Shaping a helical minibinder to a STAS/SEC14 domain

How does a binder grip a surface where acidic side chains and exposed backbone lie among scattered nonpolar groups? Polar atoms give up water when covered and need new partners, while nonpolar groups need a close fit. A site spanning strand, loop and helix poses this problem on our target, a STAS/SEC14 domain-containing protein from Hymenobacteraceae.

The target sequence is: MVILKNWLITISYEPADDIMFAKLPNVEEFGARELKHALEVVSENVVSYVVKNLLLDSSDVSVVKMEDRVYHATVKDFILKLTSTQLERLARLNNSIQNLESRAVSTVTEIFHQENSKIQFRAFNDKEAAMDWLRTPKFTDPL

The 89-residue minibinder starts as: SKKREEHEKLFKKMKKEISKLLKEKAEEFGDDDFDFSEEEVNKDFDEFKKSFMKRHPDASPDQLTEAFYRYKRAVIIQKKKERKRRRRQ

In silico complex, binder last:
């Protein structure tokens, strides 16, 4: 079901799998403020809908012109917010430009490690592979 | 058969529990405009079940019930957010 669709972001939620999908904007035209705002909207909806599985479509996201320090701070704020939620898994669809993915994946991975987050993170080039991973039952902790 | 009757009784009980939980969530949001009658919940459940079982043919009754609860909760939250946005405009 479509939750929000505007000039900045598209968010939908699939209750069957408990997966929220968010398509992030092409930020080459909009910059750091717009990326930060888009991620804040995503985190607010993860809280509101009590989401356990999030798919971020970053395929159109280009942050080449964004300073590394600004990018790191923006991503860190987002991950800290997600860590306070009931989110269990984050899948990211990579940008098609490989050099940009190197920084994005490294930054997210580093922050999750530093924060000792319970959230599982994986990056994907293929949407169906990401969906399959998010649909896999969080396996069996022997409780 | 007895097996079919037992499943129907289980689903009826689950639908009542879902209706109760949805009423509690609506009260949490401070809005009594939502109709969670058994008739309305049963209609929505039957429609949801058709779509859900097509995509998840091996789903258990508990998985179906939990998915339906998530669906109804999402609809309530979406409607409340839309009302808040309209009041601020």
């Amino acid at each position: 079901m479509v939750i929000l669709k505007n000039w900045l972001i598209t968010i939908s939620y699939e209750p069957a799998d408990d997966i929220m999908f968010a398509k992030l904007p092409n930020v080459e035209e909009f910059g750091a403020r717009e990326l930060k705002h888009a991620l804040e909207v995503v985190s607010e909806n993860v809280v509101s809908y009590v989401v356990k599985n999030l798919l971020l479509d970053s395929s159109d996201v280009s942050v080449v012109k964004m300073e590394d320090r600004v990018y790191h701070a923006t991503v860190k704020d987002f991950i800290l917010k997600l860590t306070s939620t009931q989110l269990e898994r984050l899948a990211r669809l990579n940008n098609s430009i490989q050099n940009l993915e190197s920084r994005a994946v490294s930054t997210v991975t580093e922050i999750f490690h530093q924060e000792n987050s319970k959230i599982q993170f994986r990056a994907f080039n293929d949407k169906e592979a990401a969906m399959d991973w998010l649909r896999t039952p969080k396996f069996t902790d022997p409780l | 058969s007895k097996k079919r009757e037992e499943h129907e009784k289980l689903f009826k009980k689950m639908k009542k529990e879902i209706s109760k939980l949805l009423k509690e969530k609506a009260e949490e949001f401070g809005d009594d405009d939502f109709d969670f009658s058994e008739e309305e919940v049963n209609k929505d459940f039957d429609e949801f079940k058709k779509s859900f079982m097509k995509r998840h043919p091996d789903a258990s009754p508990d998985q179906l019930t939990e998915a339906f609860y998530r669906y109804k909760r999402a609809v309530i939250i979406q409607k409340k957010k839309e009302r808040k946005r309209r009041r601020r405009q």

Every structure and binding change here is a computed prediction, not an experimental observation. All substitutions are in the binder, and each round is compared with the working design, the best so far.

What does R70Y do? In the binder's third helix, R70 hydrogen bonds to the backbone of the target's P15 and A16 and packs against P15 and D18. Computed binding goes down sharply, and the starting design stays. The variant cannot be placed reliably on the target. A rigid, neutral tyrosine probably cannot replace arginine's flexible reach and hydrogen-bond donors beside this acidic loop.

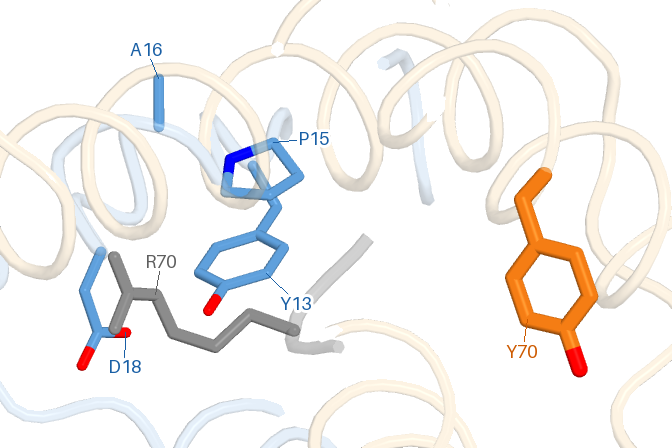
R70Y, laid onto the earlier pose, with the old side chain gray, the new one orange and the target's Y13, P15, A16 and D18 blue. Each close-up shows one of several predicted models, with close polar atoms joined by dashes; some don't hold up in repeat predictions, and the text doesn't count them.

How about I77L, further along that helix, where isoleucine rests on the target's S48 and Y49? Predicted affinity rises greatly, and this becomes the working design. Leucine keeps only Y49, and the binder's K81 loses its hydrogen bond to S48. But the binder's second helix gains contacts: F48 with the target's A16, S51 with E14 and R55 with D17. Moving the side chain's branch may let the whole binder settle differently.

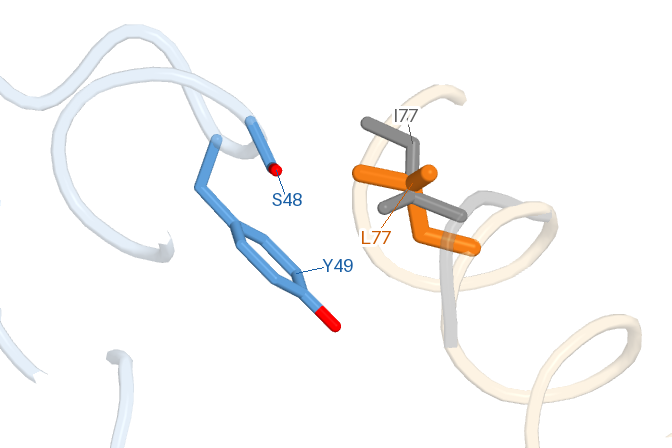
I77L beside the target's S48 and Y49.

What happens with F52M and R55V together? In the second helix, F52 packs on the target's A16, while R55 forms a salt bridge with D17 and lies against the like-charged R135. The pair is predicted to be strongly deleterious and is dropped. Methionine only grazes A16, valine has no lasting contact, and the binder's S51 lets go of E14. New contacts from the binder's R73 and Q78 to the target's Y49 and I3 evidently do not compensate. Either substitution could be responsible.

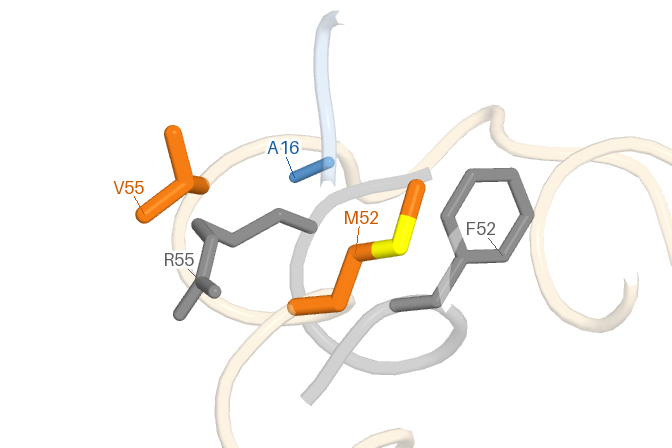
F52M and R55V near the target's A16, with the old binder laid onto the new pose.

Does D44E matter, at a second-helix aspartate with no steady hold on the target? It is predicted to be neutral and is not kept. Glutamate finds no partner either, which may explain the indifference, although the binder's R55 stops packing on the target's D17.

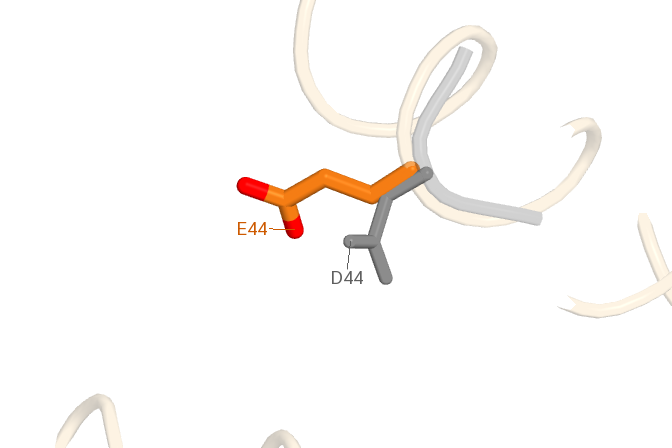
D44E, with no target residue near enough to draw.

What if S51V comes with A74L? The binder's S51 hydrogen bonds to the target's E14, and A74, in the third helix, sits against M1, Y13 and Y49. Together they are predicted to destabilize the complex severely, so both are discarded. No trustworthy pose emerges. Valine lacks serine's hydroxyl, and leucine may overfill a space that suits a methyl group, but we cannot separate the two effects.

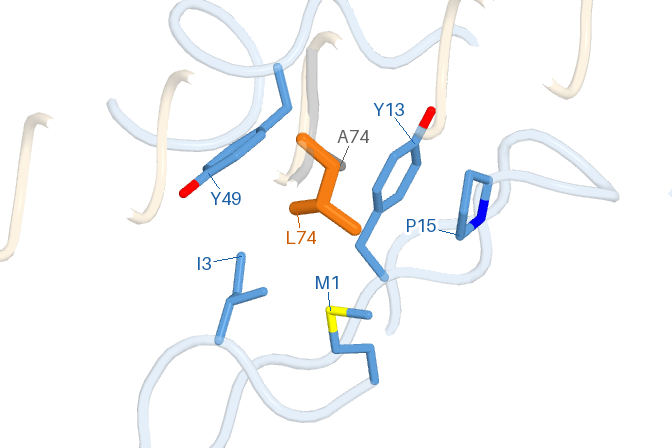
A74L among the target's M1, I3, Y13, P15 and Y49.

Where do Y71F and L77V take us? Both lie in the third helix, with Y71 on the target's P15 and L77 on Y49. Computed binding goes up, and both enter the working design. Phenylalanine still covers P15, so that contact needs no hydroxyl. Valine touches S48 as well as Y49, the binder's K81 switches its hydrogen bond from the target's N45 to S48, and the binder's R55 ceases to pack on D17. The fit may be snugger, yet the original isoleucine touched the same residues as valine, so contacts alone do not explain the gain. Neither substitution can claim it alone.

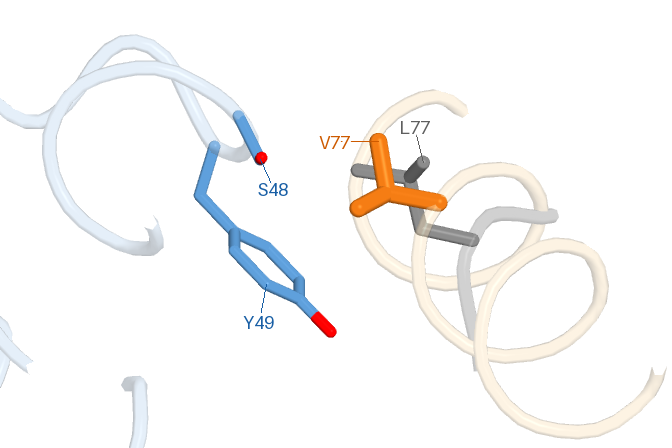
L77V against the target's S48 and Y49.

What about F34L with D44E? The binder's F34 sits in a loop without stable target contact, while D44 now touches the target's M1. Predicted affinity holds level, and neither is adopted. Leucine stays out of the interface and glutamate keeps M1, so the target probably meets much the same surface.

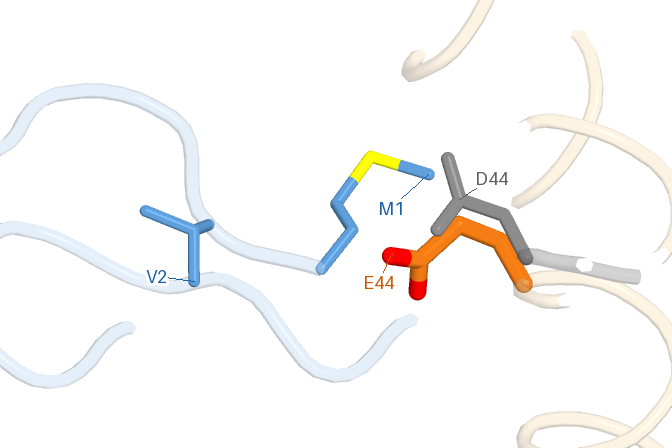
D44E near the target's M1 and V2.

How does the binder take E27K and H56Y? Its E27, in the first helix, has no regular target partner, and H56, in the loop after the second helix, hydrogen bonds to the target's D17. Predicted affinity falls steeply, and the working design stands. The model finds no convincing placement. Tyrosine is the likelier cause, since it alters a contact, but this round cannot clear the charge reversal.

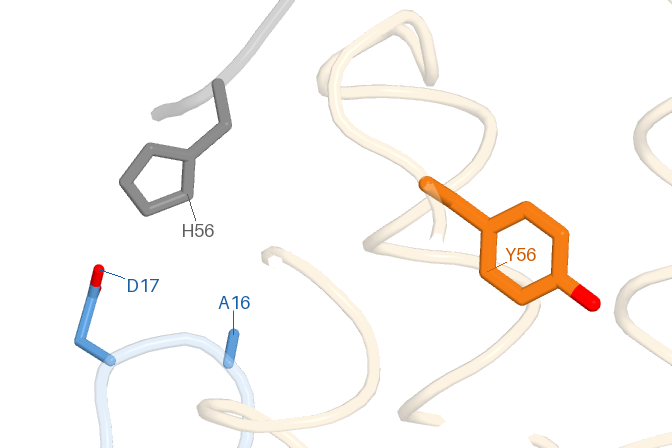
H56Y beside the target's A16 and D17, laid onto the earlier pose.

Suppose D44E is paired with K79R? The aspartate touches the target's M1, and the third-helix lysine makes no persistent contact. The combination is predicted to be neutral and is left behind. Glutamate again meets M1, and arginine engages nothing on the target. Both preserve charge, which plausibly explains the quiet result.

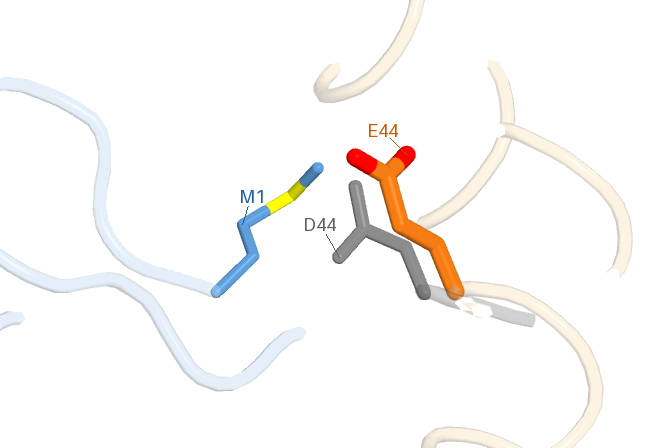
D44E next to the target's M1.

What is the effect of K81S? This third-helix lysine forms a salt bridge with the target's E44, hydrogen bonds to S48 and packs on Y49. Computed binding is essentially unchanged, and lysine stays. Serine maintains none of those interactions, so the contacts do not account for the outcome. Perhaps a flexible lysine pays about as much in lost water and motion as it earns.

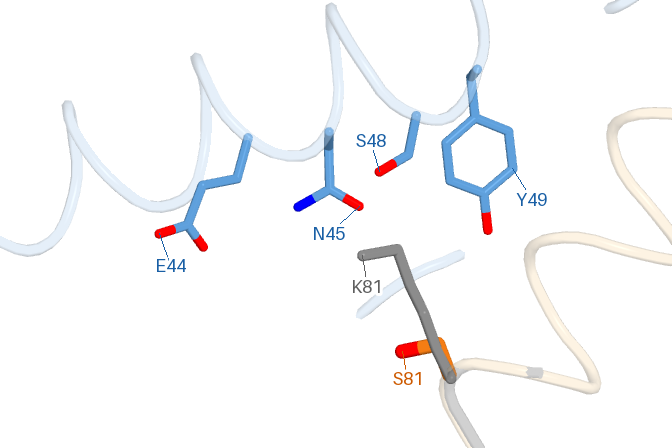
K81S facing the target's E44, N45, S48 and Y49.

And Q78M, one turn back, where glutamine packs on the target's M1 and hydrogen bonds to the backbone of V2? Predicted affinity neither rises nor falls appreciably, so it is not retained. Methionine keeps the packing and gives up the hydrogen bond, suggesting that the bond adds little or that nonpolar contact offsets its loss.

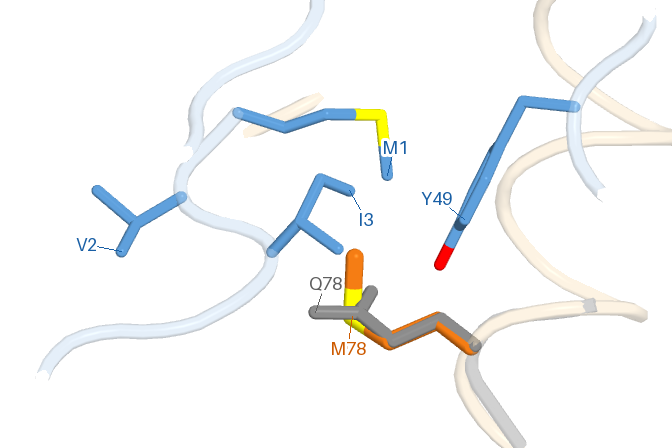
Q78M near the target's M1, V2, I3 and Y49.

What follows from F71L, at the ring covering the target's P15? The substitution is predicted to be highly deleterious, and phenylalanine remains. The variant has no dependable pose. Tyrosine and phenylalanine both offer proline a flat aromatic face, a favorable pairing that leucine cannot reproduce, so being nonpolar appears insufficient here.

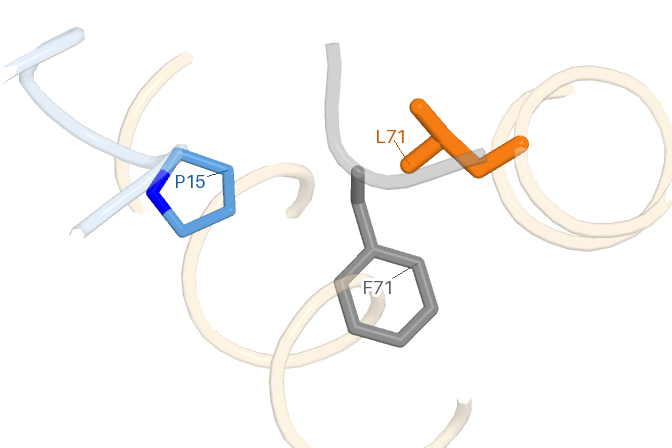
F71L at the target's P15, laid onto the earlier pose.

Do M14L and L21M alter anything? Neither of these first-helix residues of the binder holds a contact with the target. Computed binding stays about where it was, and the pair is set aside. The replacements also stay off the interface, and exchanging similar nonpolar side chains probably leaves the fold intact.

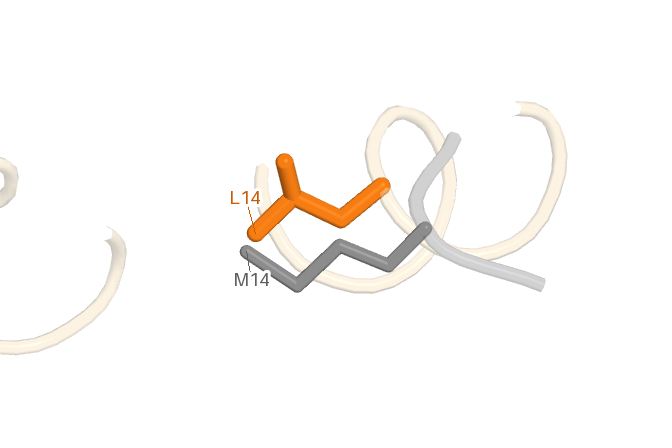
M14L, with no target residue within drawing range.

What comes of combining D44E and Q78M? Both original residues touch the target's M1, and Q78 also bonds to the V2 backbone. The complex is predicted to be about as stable as before, and neither is carried forward. Both replacements pack on M1, and methionine loses the V2 bond while a backbone hydrogen bond to the target's Y49 appears. As in the earlier rounds, these positions seem accommodating.

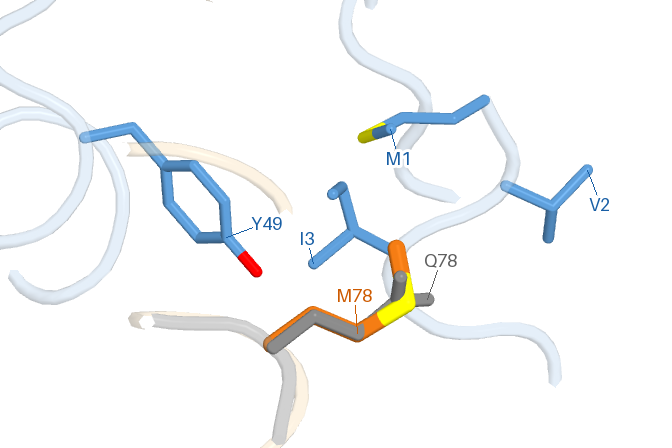
Q78M with the target's M1, V2, I3 and Y49.

What does H56Y do alone, replacing the histidine bonded to the target's D17? It is predicted to destabilize the complex greatly and is rejected. Tyrosine merely brushes A16 and D17, the binder shifts, and its F48 loses the target's P15. The longer ring probably cannot put a donor where histidine does. This substitution is thus enough for a large predicted loss without E27K.

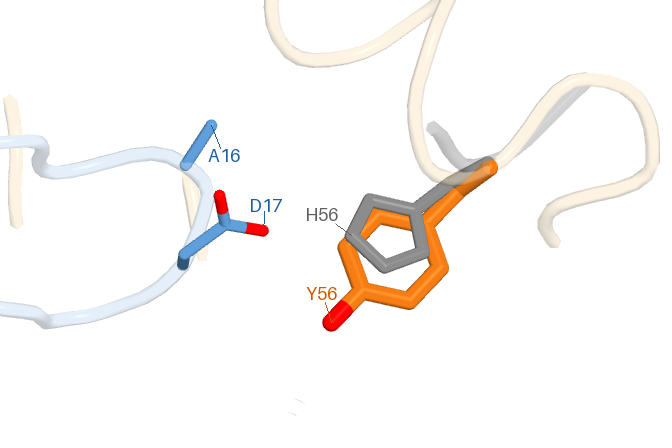
H56Y by the target's A16 and D17.

How do F48Y and R70Q fare? The binder's F48 packs on the target's P15 and A16, while R70 bonds to their backbone and lies against D18. Computed binding goes down a long way, and both are dropped. Tyrosine preserves the packing, but glutamine keeps only D18, and the binder's A74 loses the target's M1. The missing backbone bonds are the likely cause, in keeping with R70Y, though F48Y may contribute.

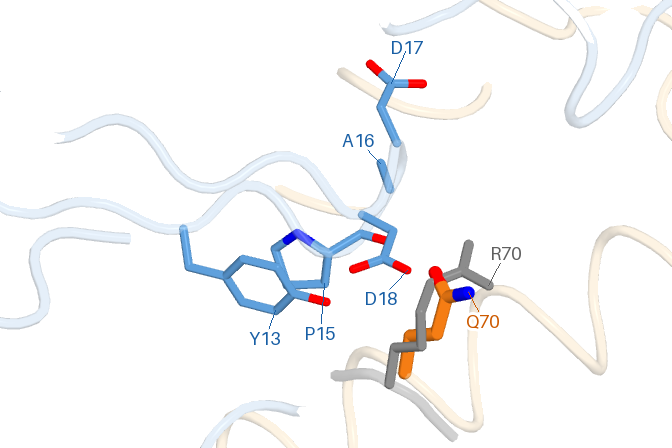
R70Q near the target's Y13, P15, A16, D17 and D18.

Does T65K make a difference, at a third-helix threonine with no settled target contact? It is predicted to be neutral, and threonine stays. Lysine also finds no partner, so its charge is presumably too remote to help against the acidic site.

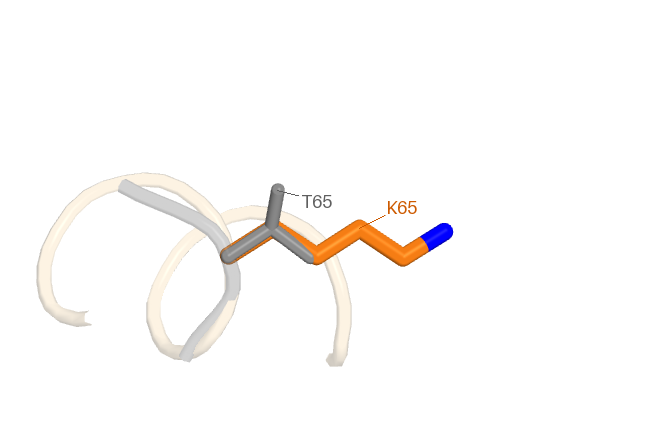
T65K, with no target residue close enough to show.

The best design overall carries Y71F and I77V, the latter reached by way of leucine. Its interface is modelled with confidence, and its predicted binding is far stronger than at the start.

Its sequence is: SKKREEHEKLFKKMKKEISKLLKEKAEEFGDDDFDFSEEEVNKDFDEFKKSFMKRHPDASPDQLTEAFYRFKRAVIVQKKKERKRRRRQ

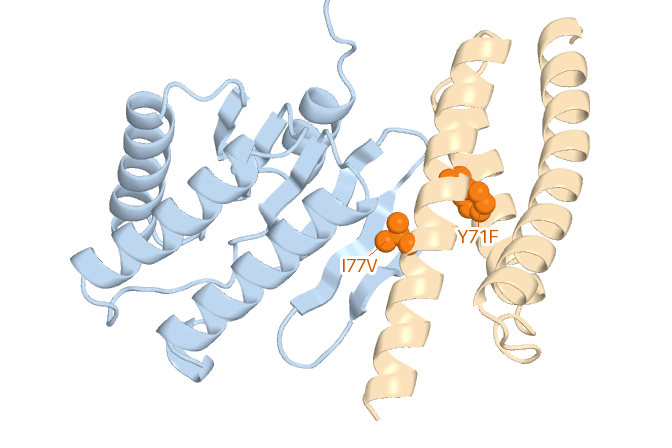
The final complex, with the target pale blue, the binder pale orange and the side chains that differ from the start as orange spheres.

So what does this target want? The predictions favor a binder that surrounds the target's loop from P15 to D17. Single substitutions make the clearest case for arginine at binder position 70 to bond with the backbone, an aromatic ring at 71 against P15, and histidine at 56 for D17. Tyrosine at 70 or 56 and leucine at 71 are best avoided. Against the target's Y49, position 77 favors a modest aliphatic side chain, either leucine or, alongside F71, valine.

Paired substitutions argue more tentatively for keeping the binder's F48 and F52 on the target's A16, S51 for E14, R55 near the loop, and a small A74 against M1, Y13 and Y49. Binder positions 44, 78 and 81 touch the target but tolerate the replacements tried, and the changes away from the interface bring no predicted gain.